# A nanobody against an Acidobacteriota PD(D/E)XK endonuclease domain

The surface this nanobody covers combines acidic side chains from helices and a strand, a hydrophobic patch, and a loop bearing histidine and lysine. It belongs to our target, a PD(D/E)XK endonuclease domain-containing protein from Acidobacteriota. Every structure and binding change here is a computational prediction, and none has been observed experimentally.

Target sequence: MNELAMKIKHAKRRGEWAELRFMAAAAEQGLAVTKPWGEVEHYDFVVEHRAHFVRVQVKSTGFKDRGGYSCSVRGSQGAYVGDPFDFVVVYVVPEDVWFIIPEEIVRGRRSVALYPHLKKSKYRRYLGAWELLRASV

Starting nanobody: QVQLVESGGGLVQAEGSLRLSCLVSGDVSRIYTMGWYRQAPGKQREFVARINSDGSTSYADSVRGRFTISKDNSKKTLYLQMGSLQPEDTAVYYCRLLADALYWGQGTQVTVSS

Residues are numbered sequentially along each chain, without an antibody numbering scheme. At the start, the binder's framework residues Tyr37, Arg45 and Trp104 meet the target's Pro94–Asp96 stretch, CDR2 reaches Glu28, and CDR3 runs from Glu95 and Val97 to the loop around His117. Replacements are always in the binder, and each mutant is made from and compared with the current lead, initially this design.

## p.Asp27Gly + p.Asp100Tyr

Is this mutant worth synthesizing for tighter binding? No, it is predicted to bind far worse. In the lead, CDR1's Asp27 grazes the target's Lys119, while CDR3's Asp100 forms a salt bridge with it. Both negative charges disappear and a bulky ring arrives, but the mutant has no reliable pose to show which matters.

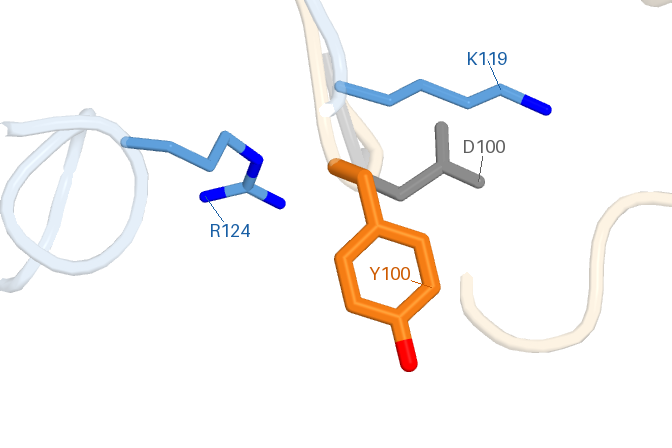
p.Asp100Tyr laid onto the lead's pose near Lys119 and Arg124, with the old side chain gray, the new one orange and target residues blue. Here and below, any dashes link polar atoms that lie close in one sampled model; the text goes by what most predictions agree on, which may be fewer bonds.

## p.Arg96His + p.Leu102His

How would a binder with these two CDR3 histidines fare? Likely far worse than the lead. Arg96 hydrogen-bonds to the backbone of the target's Glu95 and Asp96. Leu102 nestles among Glu95, Val97, Pro116 and His117, its backbone bonding to the last two. No dependable pose emerges; histidine may lack both arginine's reach and leucine's hydrophobic fit.

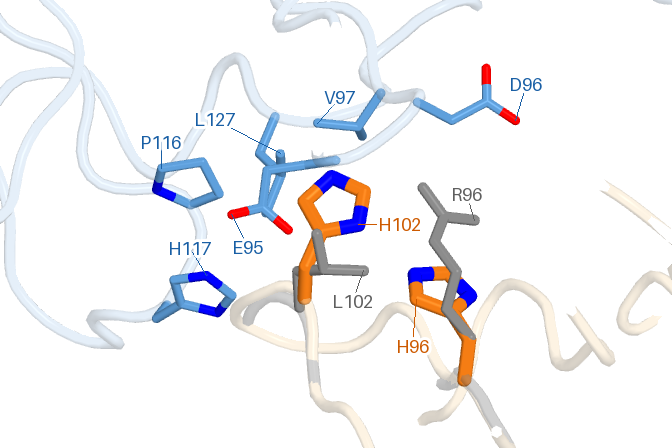
p.Arg96His + p.Leu102His overlaid on the lead's pose, near Glu95, Asp96, Val97 and Pro116.

## p.Asp100Ser + p.Tyr103Asn

Does this pair increase binding, decrease it or leave it unchanged? Predicted binding decreases sharply. Serine removes Asp100's charge beside the target's Lys119, and asparagine replaces a CDR3 ring that only brushes that lysine. With the mutant's placement uncertain, we cannot divide the blame.

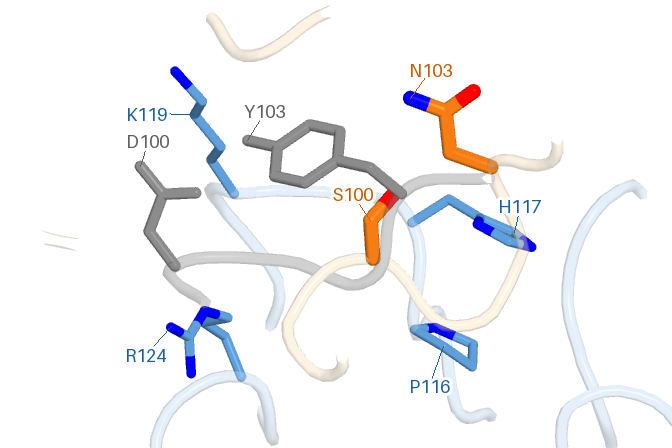
p.Asp100Ser + p.Tyr103Asn overlaid on the lead's pose, near His117, Lys119 and Arg124.

## p.Arg50His + p.Asp100Lys

Weaker or stronger with these two? Much weaker, by prediction. CDR2's Arg50 forms a salt bridge with the target's Glu28, which a shorter, mostly neutral histidine would struggle to keep. Lys100 would bring positive charge toward the target's Lys119. Both explanations are inferences, since no convincing pose is found.

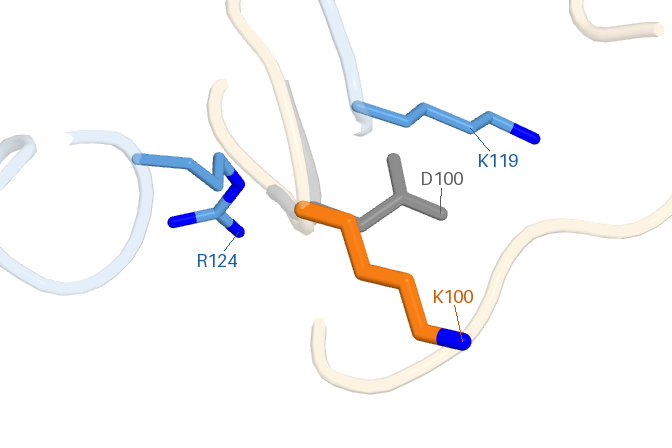
p.Asp100Lys overlaid on the lead's pose, beside Lys119 and Arg124.

## p.Ser29Pro + p.Arg96Lys

Would you rate this pair positive, negative or null for affinity? Positive, the model predicts, and it becomes the current lead. Lys96 keeps arginine's hydrogen bonds to the backbone of the target's Glu95 and Asp96. CDR1 position 29 makes no steady contact before or after, though proline might stiffen the loop. Elsewhere, Arg50 gains a salt bridge to the target's Asp96, and Leu98 loses touch with Val97. Neither replacement can claim the gain alone.

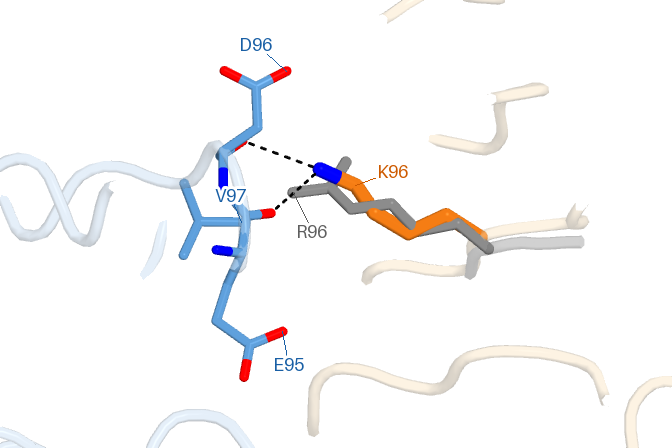
p.Arg96Lys beside the target's Glu95, Asp96 and Val97.

## p.Leu98Phe + p.Asp100Ser

If tighter binding is the goal, should we make this one? No, we expect far weaker binding. CDR3's Leu98 rests against the target's Leu127, where phenylalanine may be too bulky. Serine gives up the charge of Asp100, which in this lead pairs with Lys119 and also makes a backbone hydrogen bond to Arg124. No trustworthy pose separates these possibilities.

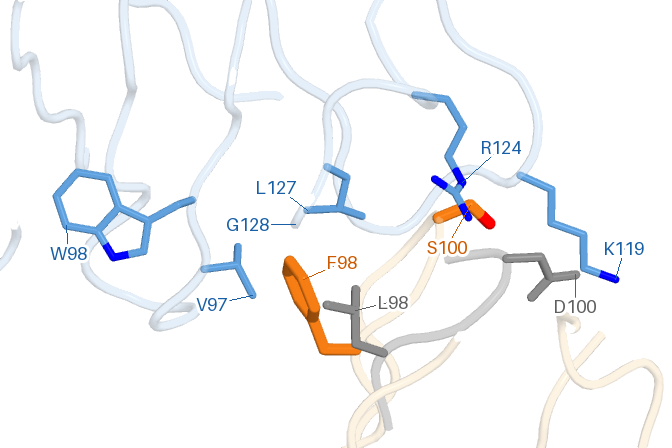
p.Leu98Phe + p.Asp100Ser overlaid on the lead's pose, near Val97, Lys119, Arg124 and Leu127.

## p.Ser58Ala + p.Tyr103His

Where would this mutant stand against the lead? Likely worse. CDR2's Ser58 touches and hydrogen-bonds to the target's Glu28, whereas alanine, lacking the hydroxyl, hardly reaches it. His103 loses tyrosine's faint contact with Lys119, and Arg50's bridge to the target's Asp96 goes too. Thinner contact with Glu28 plausibly contributes.

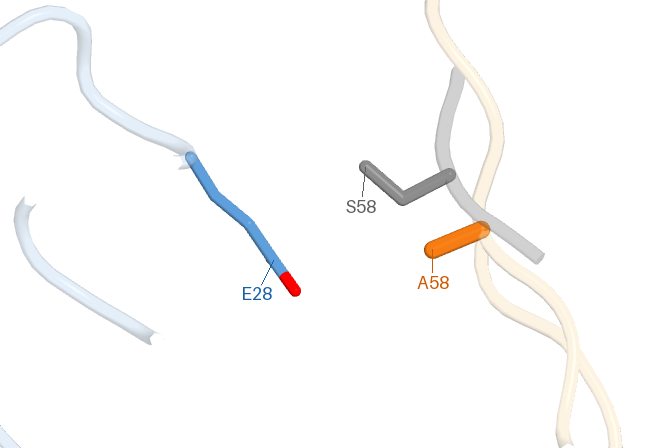
p.Ser58Ala beside the target's Glu28.

## p.Arg50Gly + p.Asp100Gln

Is binding increased, decreased or unchanged here? Greatly decreased, in the prediction. Glycine removes the side chain bridging the target's Glu28 and Asp96, while glutamine lengthens and neutralizes position 100 beside Lys119. The mutant cannot be placed with confidence, and either change could be responsible.

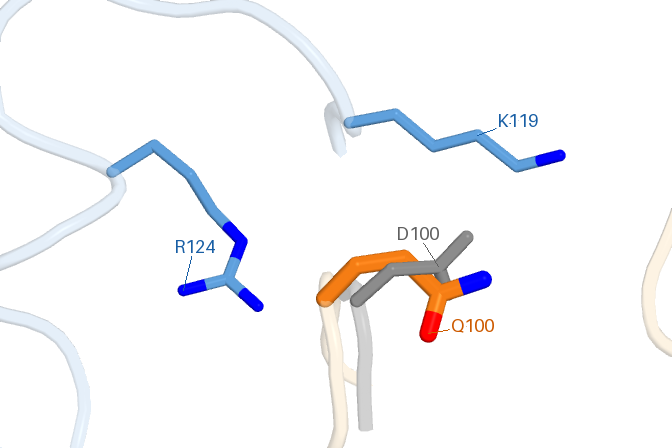
p.Asp100Gln overlaid on the lead's pose, near Lys119 and Arg124.

## p.Tyr32Gln + p.Ser53Gly + p.Ser58Arg

Do these three make the binder weaker or stronger? Stronger, as modelled, and all three enter the current lead. In CDR1, Tyr32 only skims the target's Arg124, whereas Gln32 settles against Gly128. CDR2 position 53 has no steady contact either way. Arg58 gives up serine's hydrogen bond but still lies against Glu28, where positive charge may help.

Notice that the salt bridges from Arg50 to the target's Asp96 and from Asp100 to Lys119 both vanish. Evidently a design can improve without them.

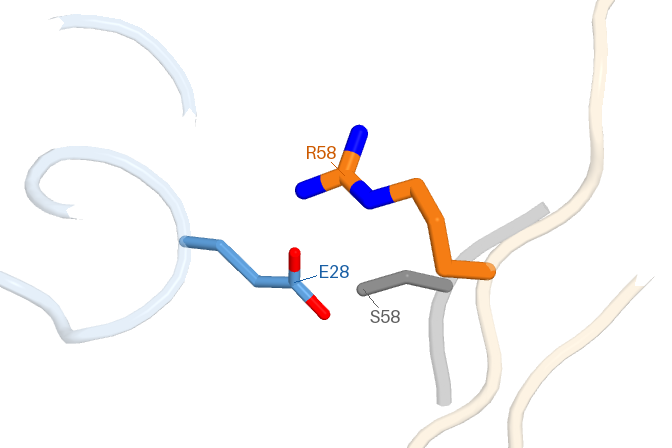
p.Ser58Arg next to the target's Glu28.

## p.Gln32Tyr + p.Arg58Ser + p.Lys96Arg

Are these three reversions positive, negative or null for affinity? Negative, most likely. Tyr32 loses the contact with the target's Gly128, Ser58 scarcely meets Glu28, and Arg96 makes the same backbone bonds as lysine. The binder's Gln44 also picks up a contact with the target's Met1. The result supports Gln32, Arg58 and Lys96 as a group, without singling one out.

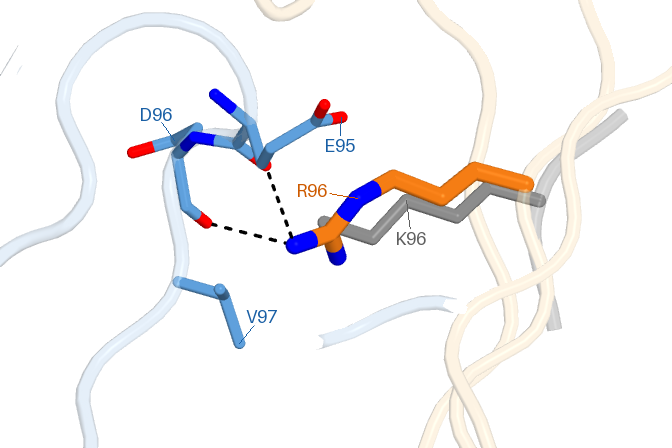
p.Lys96Arg near the target's Glu95, Asp96 and Val97.

## p.Lys96Tyr + p.Leu102Trp

Would two aromatic residues in CDR3 be worth making? No, the computed binding is far worse. Tyrosine replaces the flexible, charged group that bonds to the backbone of the target's Glu95 and Asp96. Tryptophan must fit leucine's place between Val97 and Pro116. Crowding is plausible, though there is no secure pose to inspect.

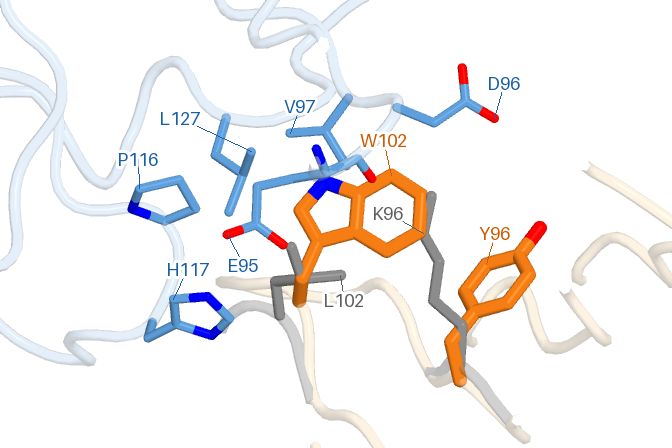
p.Lys96Tyr + p.Leu102Trp overlaid on the lead's pose, near Glu95, Asp96, Val97 and Pro116.

## p.Asp100Lys + p.Leu102Ile

Were the binder to carry this pair, how would it compare? Probably far worse than the lead, and its pose is unresolved. Asp100 still touches the target's Lys119, which could repel a lysine. Isoleucine stays hydrophobic but branches closer to the backbone, perhaps disturbing position 102's bonds to Pro116 and His117.

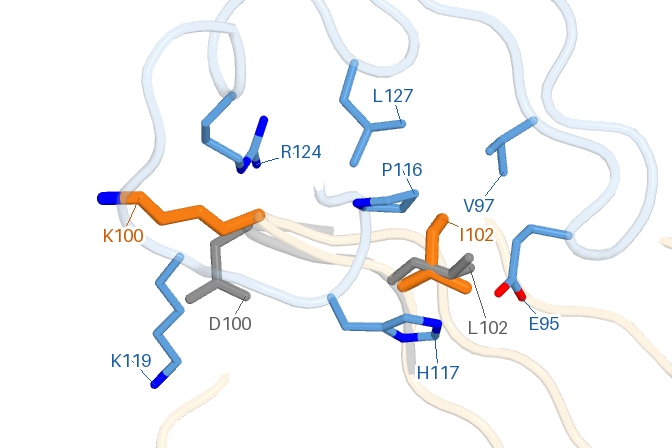
p.Asp100Lys + p.Leu102Ile overlaid on the lead's pose, near Val97, Pro116, His117 and Lys119.

## p.Leu98Ile + p.Asp100Glu

How would you classify the effect of these two on binding? As a large predicted decrease. Yet Ile98 keeps leucine's contact with the target's Leu127 and adds Val97, while Glu100 stays against Lys119 and restores the salt bridge. The contacts do not explain this result, and they warn us that the bridge alone is not enough.

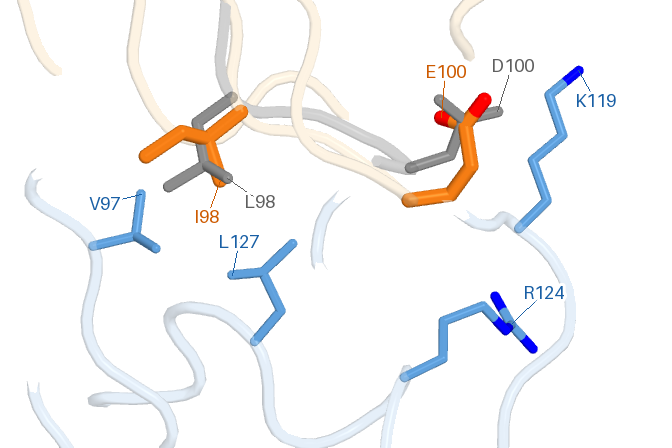
p.Leu98Ile + p.Asp100Glu among the target's Val97, Lys119, Arg124 and Leu127.

## p.Leu98Gln + p.Leu102Ser

Stronger or weaker with both leucines made polar? Far weaker, the calculation says. The binder adopts a different pose, with Gln98 against the target's Arg55 and Ser102 hydrogen-bonded to Tyr43. Their former partners, including Leu127, Val97 and Pro116, are left behind, suggesting that the leucines together help hold the original site.

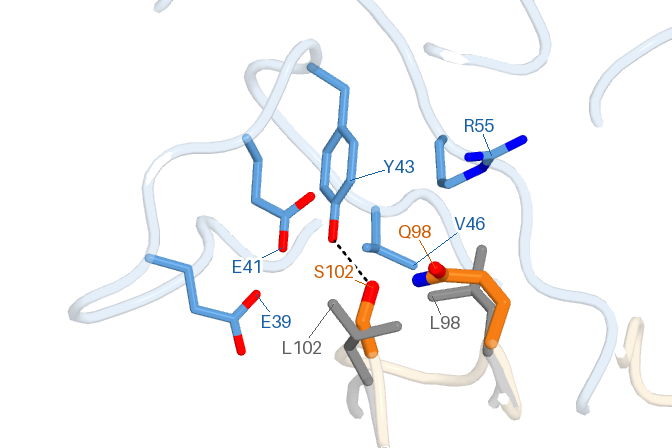
p.Leu98Gln + p.Leu102Ser with the old binder laid onto the new pose, near Tyr43 and Arg55.

## p.Leu98Ile + p.Tyr103Ser

What rating does this pair earn for affinity? Strongly negative, most likely. Isoleucine reshapes the side chain facing the target's Leu127, and serine removes the ring that brushes Lys119. No firm pose results, and such modest contacts leave the size of the drop unexplained.

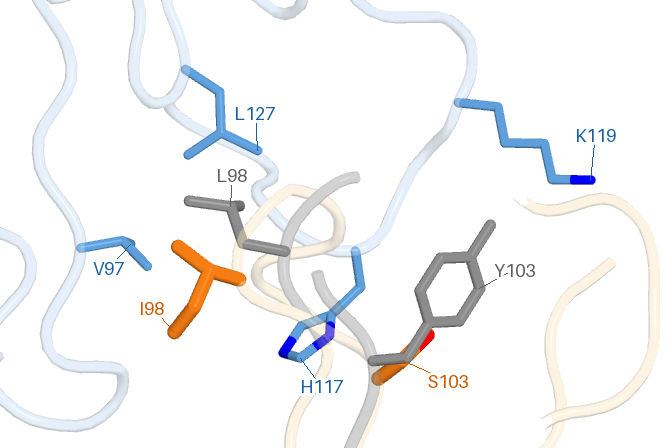
p.Leu98Ile + p.Tyr103Ser overlaid on the lead's pose, near Val97, Lys119 and Leu127.

## p.Arg58His + p.Leu102Asn

Is this one a candidate for synthesis as a tighter binder? No, it probably binds far worse. Histidine offers the target's Glu28 less reach and charge than arginine. Asparagine is near leucine's size but would put a polar amide against Val97 and Pro116. Either could hurt, and the model settles on no clear pose.

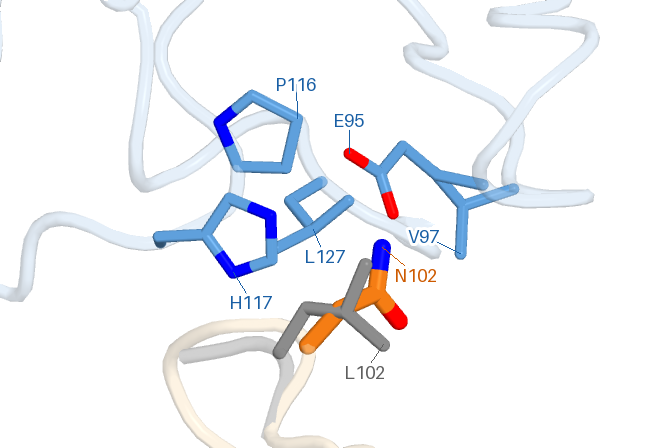
p.Leu102Asn overlaid on the lead's pose, among Glu95, Val97, Pro116 and His117.

## p.Thr33Asn + p.Ala101Ile

How would the binder fare with these two? Likely better, and both pass into the current lead. In CDR3, Ala101 touches only the target's His117, while Ile101 also reaches Lys119 and Arg124, whose long side chains offer some nonpolar surface. CDR1 position 33 has no steady contact before or after. The binder's Asn52 gains a hydrogen bond to Glu28, and Asp100 parts from Lys119. Fuller packing is a reasonable explanation, though Asn33 may contribute indirectly.

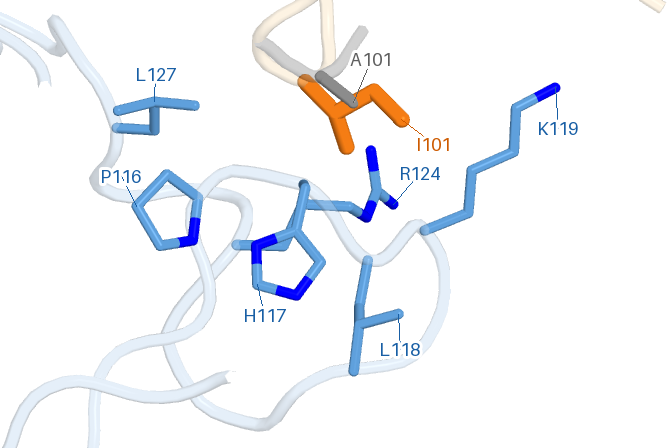
p.Ala101Ile among the target's His117, Lys119 and Arg124.

## p.Ile101Ser + p.Leu102Phe

Does binding rise, fall or hold with this pair? It is predicted to fall steeply. Serine is too small to cover the target's His117, Lys119 and Arg124 as isoleucine does, and phenylalanine may overfill leucine's place by Glu95, Val97 and Pro116. Without a credible pose, both remain conjecture.

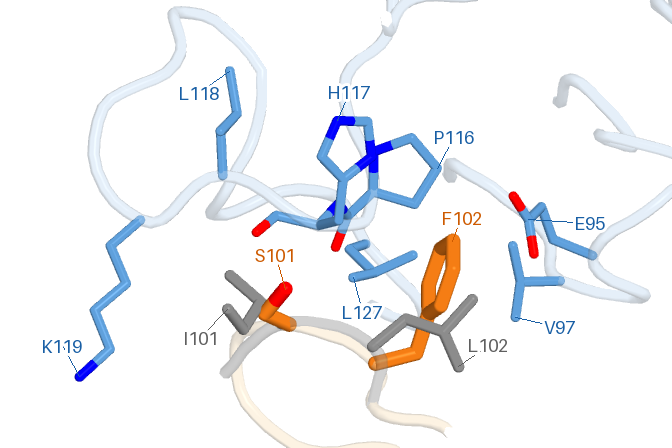
p.Ile101Ser + p.Leu102Phe overlaid on the lead's pose, near Val97, Pro116, His117 and Lys119.

## What does this target want from a binder?

The best design carries p.Ser29Pro + p.Tyr32Gln + p.Thr33Asn + p.Ser53Gly + p.Ser58Arg + p.Arg96Lys + p.Ala101Ile. It is predicted to bind far better than the start, with a confidently modelled interface.

Final nanobody: QVQLVESGGGLVQAEGSLRLSCLVSGDVPRIQNMGWYRQAPGKQREFVARINGDGSTRYADSVRGRFTISKDNSKKTLYLQMGSLQPEDTAVYYCKLLADILYWGQGTQVTVSS

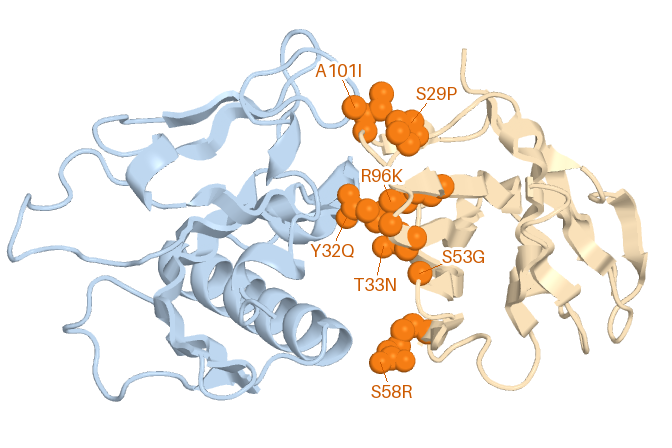
The whole final complex, with the target pale blue, the binder pale orange and side chains that differ from the start as orange spheres.

The predictions favor positive and hydrogen-bonding side chains facing the target's acids. Arg50, Asn52 and Arg58 surround Glu28, and Arg30 pairs with Glu131. Arg45 and Trp104 hold Glu95, Tyr37 bonds to Asp96, and the binder's Lys96 reaches the backbone of both.

They also favor an aliphatic CDR3: Leu98 against the target's Val97 and Leu127, Ile101 across His117, Lys119 and Arg124, and Leu102 by Val97 with its backbone bonded to Pro116. Nearby, polar Gln32 meets Gly128 and the backbone of Leu127.

What should we avoid? Every mutant replacing Arg50, Leu98, Asp100 or Leu102 is predicted to bind far worse, as are those with a ring at binder position 96, and all that replace Tyr103 lose ground. Each carries another replacement too, so these are cautions rather than isolated effects. The predictions favor keeping these residues, even Asp100, whose value its contacts do not explain.